The target is Mflv_4140, a UPF0102 family protein from Actinomycetes. Its site consists of a helix rich in arginines, the loop that follows it and nearby strands, offering a mix of positive charge, nonpolar surface and exposed backbone.

Target sequence: MTRTDTRAGVGALGEQLAVDYLQGLGLRVLARNWRCRYGELDVVVADDAVQAVVFVEVKTRTTDRFGGVAEAVTPVKVRRLRRLAGLWLSEQDARWESVRLDVVTVRIGQGRSPELTHIEGVG

The starting design is a minibinder of 68 residues: MKKELYKKAEVVAEGIIKSLSKSDSIEEIKEKIKKVVKKLKEVYSNDFILVLKLILPDLVEEIEEKRQ

Predicted complex (target, then binder):
């Protein structure tokens, strides 16, 4: 199976599952797949109850087992996310009281219900 | 204005780091940064402060890495 056929579809499903989950928590989607020359922000949401903007990295996995939470939150990845978050924020007119960086991992396996893990405050 | 905000925050963050004593521990650096940022909230917009708070941890981590 080529990587392109299964990864593109699985990644899109994983992101949608993450968005559905975040919306179920009461978070409002501000942006998806925002790009600049330094990279991409997967999902940006607002927590209106506390006036926070949350930058969410979405990692989708199949039944192939690769690293856990530690792989998703390496110092290099967190620094990149902070930079992208800062650039996104500098372009907005809205005001928030705080910023939070999160990771959502979604495991999608053939014949298995999706499993979602949410790590708040990685940076 | 938007591009200038991020660049200005980078300059301010670098200035804060430059003003710290090289003998300060990482914990002392973090506490001093917290106090400086609290004072800057009195004169800078909230958006600027949030961007500054995203940049500063990276600079502190750079100091940690160089000390190892």
């Amino acid at each position: 199976m080529t990587r392109t056929d299964t990864r593109a579809g699985v990644g899109a499903l994983g992101e949608q599952l993450a968005v559905d989950y975040l919306q179920g928590l009461g978070l409002r989607v501000l942006a998806r797949n925002w790009r600049c020359r330094y990279g991409e922000l997967d999902v940006v949401v607002a927590d209106d109850a506390v006036q926070a903007v949350v930058f969410v990295e979405v990692k989708t996995r199949t039944t192939d087992r690769f690293g856990g939470v530690a792989e998703a939150v390496t110092p290099v990845k967190v620094r990149r996310l902070r930079r992208l978050a800062g650039l996104w924020l500098s372009e907005q007119d809205a005001r928030w009281e705080s910023v939070r960086l999160d990771v959502v991992t979604v495991r999608i396996g053939q014949g298995r219900s999706p499993e979602l893990t949410h790590i708040e405050g990685v940076g | 204005m938007k591009k200038e905000l991020y660049k200005k925050a980078e300059v301010v963050a670098e200035g804060i780091i430059k003003s710290l004593s090289k003998s300060d521990s990482i914990e002392e650096i973090k506490e001093k940064i917290k106090k400086v940022v609290k004072k800057l909230k009195e004169v800078y917009s909230n958006d600027f402060i949030l961007v500054l708070k995203l940049i500063l941890p990276d600079l502190v981590e750079e100091i940690e890495e160089k000390r190892q």

The binder's first helix lies against target G86, L87 and S90, while its third helix runs from target W96 and V99 toward R79 and R82. Every structure described here, and every gain, loss or lack of effect, is computed rather than measured. All substitutions are in the binder, and each trial is built on and compared with the best design so far.

Trial 1 makes D47Q, and predicted affinity increases. In the third helix, D47 only grazes the target loop from Q92 to R95. Glutamine hydrogen-bonds to the backbone of target L89 and Q92, and binder L50 gains contact with target L89 and E97. A longer side chain that can donate hydrogen bonds probably suits these backbone groups better than a short acid. D47Q is carried forward.

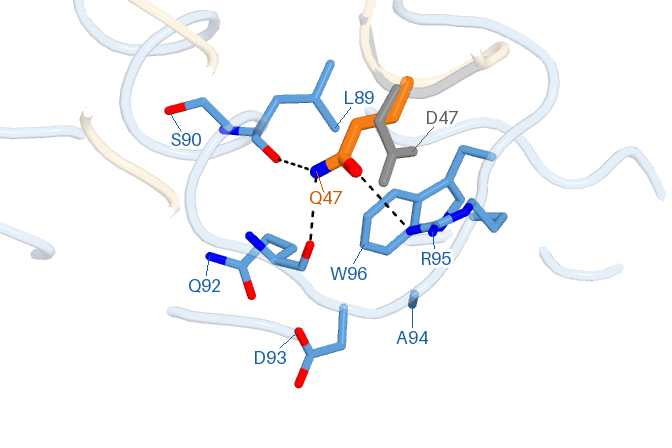
D47Q beside target L89, S90 and Q92 to W96, with the old side chain gray, the new one orange and target residues blue. Each close-up shows one of several predicted models, with close polar atoms joined by dashes; the text follows the consensus of the predictions, so the two can differ.

In trial 2, E61S is predicted to be highly damaging. E61, further along the same helix, forms salt bridges with target R79 and R82, whereas serine makes no lasting contact. It lacks both the reach and the negative charge to engage the arginines, which likely explains the loss.

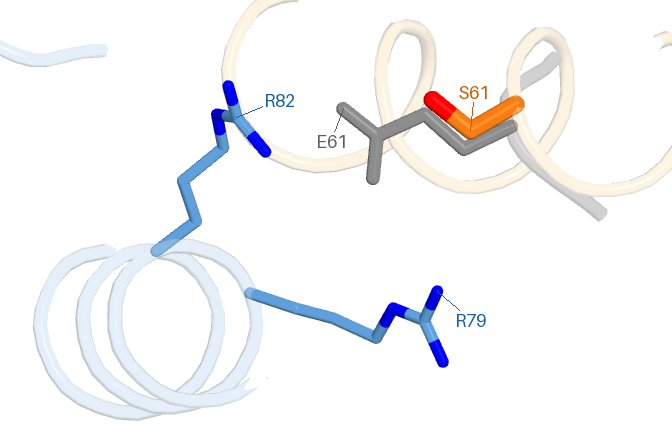
E61S with target R79 and R82.

Trial 3 combines Y6R and E61A, and the modelled interface deteriorates sharply. Y6, in the first helix, normally rests against target G86 and L87, and E61 pairs with the arginines. The variant cannot be placed reliably on the target, so its contacts are unknown. Removing the glutamate could be enough, given trial 2, and the effect of Y6R cannot be separated from it.

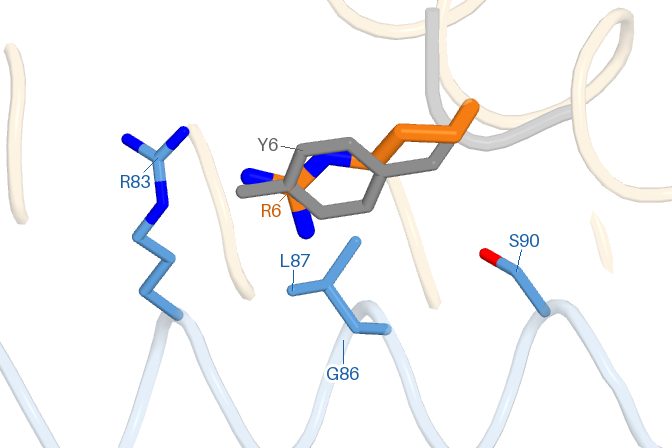
Y6R with target R83, G86, L87 and S90.

With L54I in trial 4, predicted affinity falls steeply. L54 sits in the third helix against target R82, A85 and V99. Isoleucine keeps these partners and adds G86 and L89, while binder Q47 gains contact with target S90 and A94, and L50 loses target E97. These contacts do not explain the drop. Perhaps branching next to the backbone fits this spot or the helix less well.

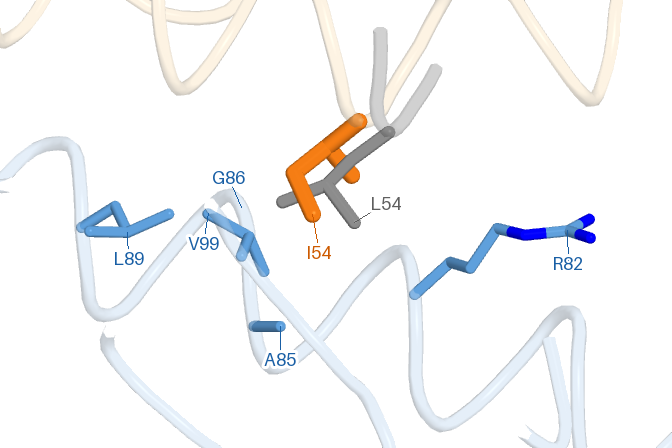
L54I among target R82, A85, G86, L89 and V99.

Trial 5 introduces L5D, which is predicted to be damaging. L5, in the first helix, leans on target S90, and aspartate scarcely reaches it. The likely cost is the exchange of a nonpolar contact for a short, charged group that prefers water.

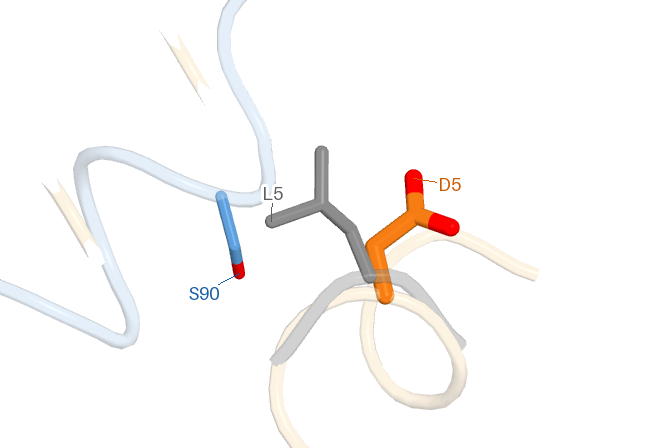
L5D next to target S90.

The modelled interface improves with D58N in trial 6. D58, in the third helix, touches target R79 and forms a salt bridge with R82. Asparagine gives up the charge but lies against both arginines, hydrogen-bonding to R82 and to the backbone of R79. Its amide can donate as well as accept hydrogen bonds, which may be worth more here than an ion pair. D58N joins D47Q in the best design so far.

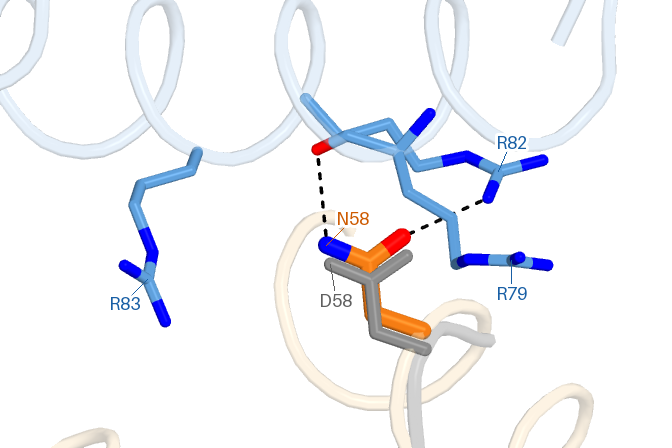
D58N with target R79, R82 and R83.

Trial 7 tests K2R, and predicted affinity is essentially unchanged. In the best design so far, K2 in the N-terminal loop has no persistent target partner. Arginine touches target E91, hydrogen-bonds to its backbone and forms a salt bridge with D93. Such exposed contacts at a flexible chain end may gain little once lost water and mobility are paid for. K2 stays.

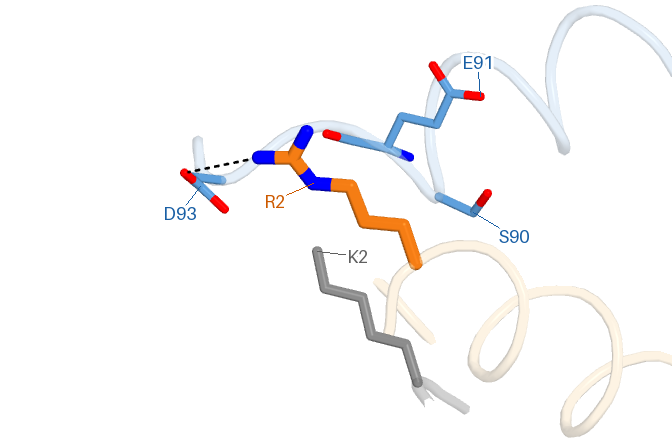
K2R near target S90, E91 and D93, with the old binder laid onto the new pose.

Trial 8 pairs L54D with P57E, and predicted affinity decreases greatly. L54 had contacted target R82, A85 and V99, and P57 had rested on R82, but the variant has no dependable modelled position. Although acids might seem suited to an arginine, aspartate at 54 would also put charge against nonpolar A85 and V99. That is a plausible cause, though neither substitution is tested alone.

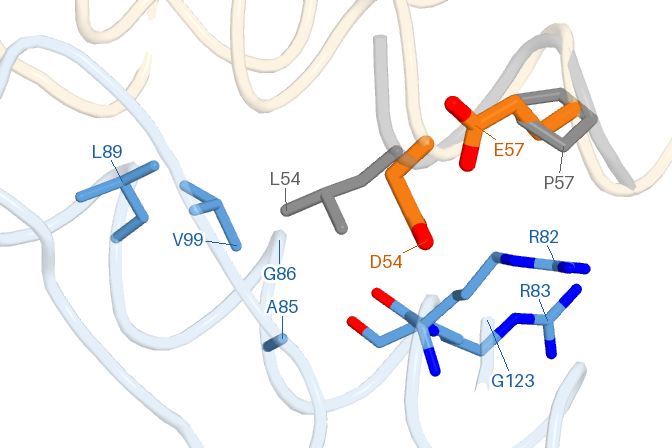
L54D and P57E near target R82, R83, A85, G86, L89, V99 and G123, with the variant laid onto the earlier design's pose.

L54Y, in trial 9, is predicted to be severely damaging. Tyrosine retains leucine's contacts with target R82, A85 and V99, extends to target F55 and L101, and hydrogen-bonds to the backbone of R100. The added contacts offer no explanation for the result. Together with isoleucine, the ring suggests that this position depends on leucine's particular shape, and that touching more of the target is no guarantee of a better fit.

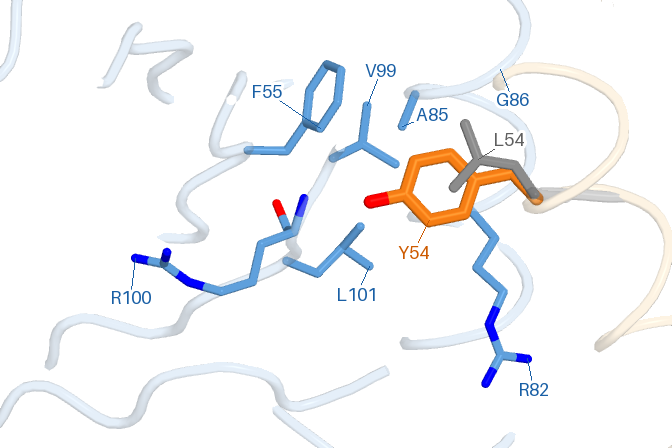
L54Y with target F55, R82, A85, G86, V99, R100 and L101.

In trial 10, N58Q makes the modelled interface deteriorate markedly. Glutamine loses asparagine's hydrogen bonds and only brushes target R79 and R82, and binder E61 loses its close packing against R79. The amide is the same, but an extra methylene probably carries it out of position. Length appears to matter as much as chemistry here.

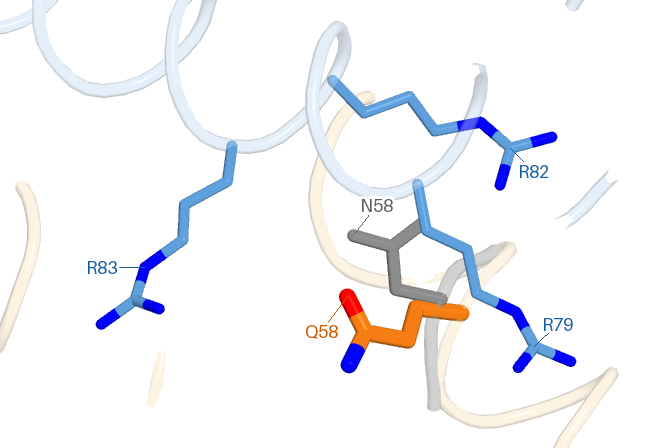
N58Q with target R79, R82 and R83.

Trial 11 brings K3F and P57A together, and the pair is predicted to be advantageous. K3, in the N-terminal loop, has no stable contact. Phenylalanine nestles against target W34, C36, Y38, L87 and E91, and its backbone hydrogen-bonds to E91. Alanine at 57 touches target R82, as proline did. Elsewhere, binder N46 gains contact with target R95 and V51 with G86, while L50 loses L89 and S98.

An aromatic ring suits that largely nonpolar patch, and replacing proline may steady the third helix, but the trial cannot divide the credit. Both substitutions are carried forward.

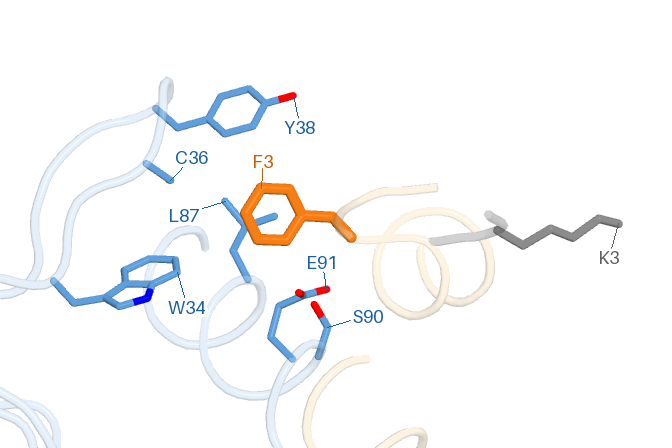
K3F with target W34, C36, Y38, L87, S90 and E91, with the old binder laid onto the new pose.

Trial 12 reverses a charge with E65K, which is predicted to be tolerated. E65, near the end of the third helix, forms a salt bridge with target R79, whereas lysine puts a positive charge close to it. Binder L50 regains target S98, and N46 loses R95. The ion pair may count for little because it lies at the edge of the interface, where water screens charges. E65 is retained.

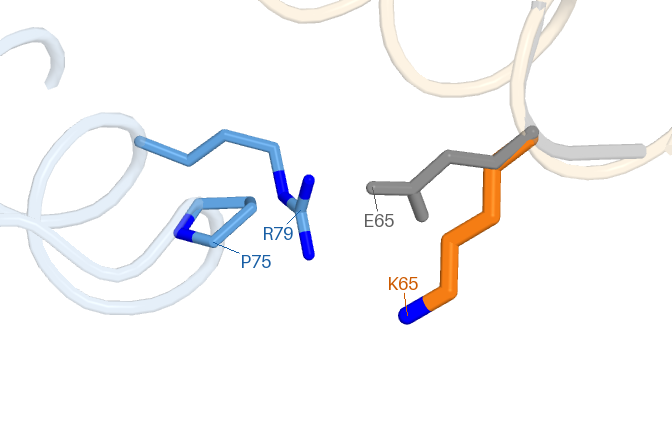
E65K beside target P75 and R79.

Predicted affinity holds about level with L50V in trial 13. L50, in the third helix, lies against target W96 and V99, while the shorter valine makes only glancing contact with these and L89. Close packing here thus seems less important than leucine's fit one turn along, at 54. The best design so far keeps L50.

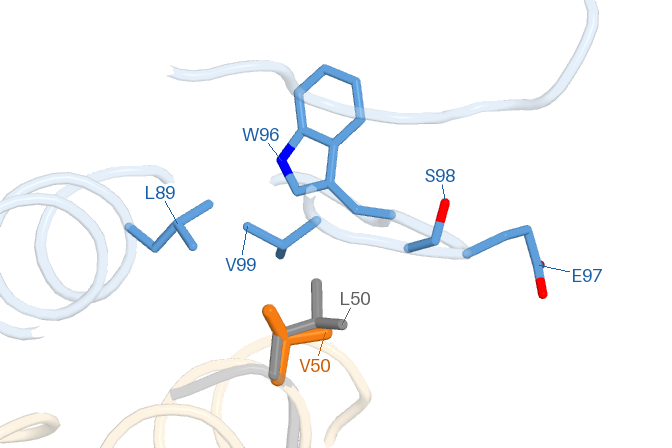
L50V with target L89, W96, E97, S98 and V99.

Trial 14 combines L54Y with E61V, and predicted affinity decreases. Tyrosine again adds target L101 to leucine's partners R82, A85 and V99. Valine touches R79 but cannot form the glutamate's salt bridges with R79 and R82. Binder Q47 loses a hydrogen bond to the backbone of target S90, N46 loses R95, and L50 gains S98. Either substitution could contribute. The drop is milder than for L54Y alone, but the parent design differs, so this does not show that valine compensates.

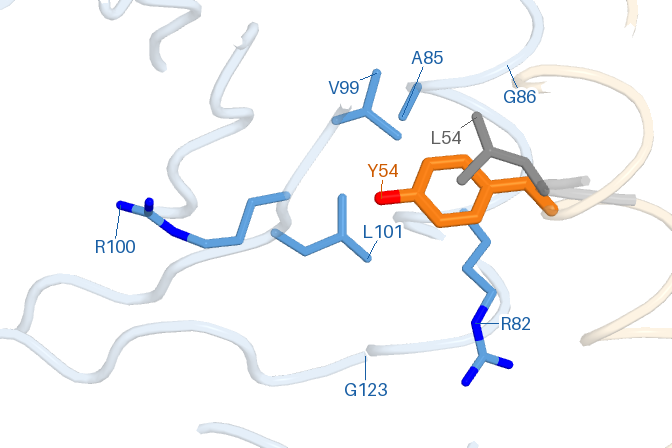
L54Y with target R82, A85, G86, V99, R100, L101 and G123.

In trial 15, E62Q leaves the modelled interface about as good as before. E62, in the third helix, hardly meets target R79. Glutamine settles against it, while binder N46 loses contact with target R95. The charge at 62 seems dispensable, in keeping with its lack of a salt bridge. The substitution is not adopted.

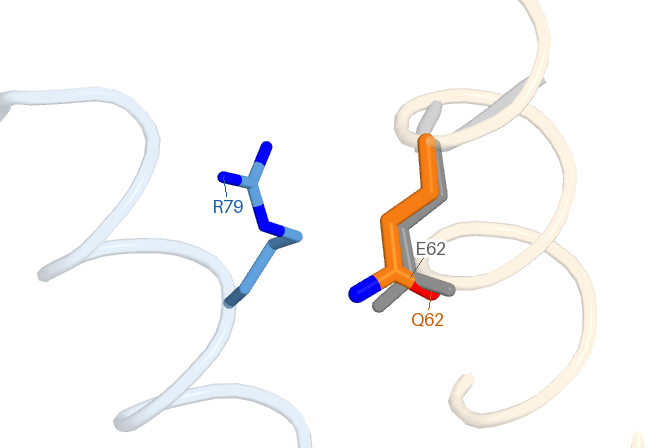
E62Q beside target R79.

Y6F, the substitution in trial 16, is predicted to be neutral. Phenylalanine covers target G86 and L87 just as tyrosine does, and binder N46 again loses target R95. The ring apparently supplies the contact, lying over the space that glycine leaves on the target helix, with little help from the hydroxyl. Y6 remains.

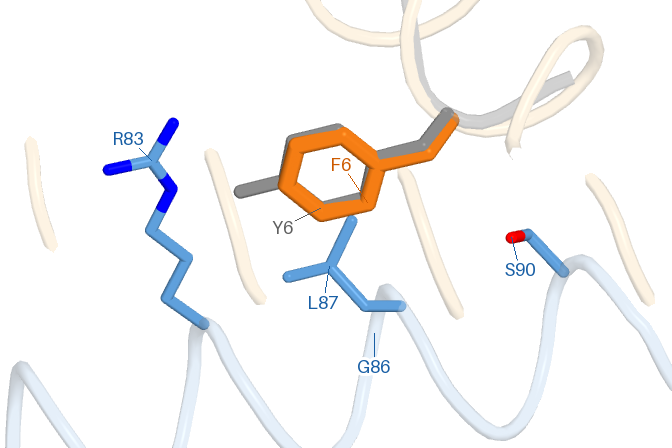
Y6F with target R83, G86, L87 and S90.

Trial 17 makes Q47R, with no appreciable change in predicted affinity. Q47 hydrogen-bonds to the backbone of target L89, S90 and Q92. Arginine lies along the same residues and keeps the bonds to S90 and Q92. Both side chains are long hydrogen-bond donors, which plausibly lets them serve where aspartate did less well. Q47 is kept.

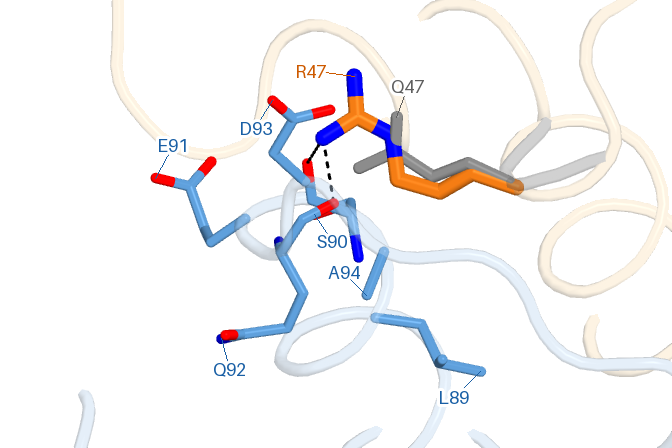
Q47R with target L89 through A94.

The best design overall is the one from trial 11, carrying K3F, D47Q, P57A and D58N. Its interface is modelled with confidence, and its predicted affinity is far higher than that of the starting design.

Final sequence: MKFELYKKAEVVAEGIIKSLSKSDSIEEIKEKIKKVVKKLKEVYSNQFILVLKLILANLVEEIEEKRQ

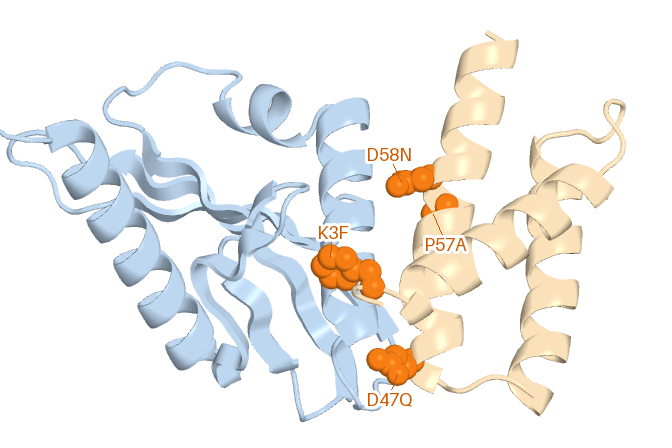
The whole final complex, with the target pale blue, the binder pale orange and side chains that differ from the start as orange spheres.

Against this target, the predictions favor a third helix with leucine at 54 against target A85 and V99, asparagine at 58 hydrogen-bonding to R79 and R82, and glutamate at 61 pairing with those arginines. They also favor a long donor at 47, glutamine or arginine, facing the backbone around target S90 and Q92. Near the binder's N-terminus, they favor leucine over aspartate at 5 and accept either tyrosine or phenylalanine at 6. Phenylalanine at 3, against target W34, C36 and Y38, and alanine at 57 are supported as a pair.

Binder positions 2, 50, 62 and 65 tolerate the substitutions tried. The changes to avoid, according to the predictions, are reshaping leucine 54, even to isoleucine, lengthening the amide at 58, removing the glutamate at 61 and placing a short acid at 5 or 47.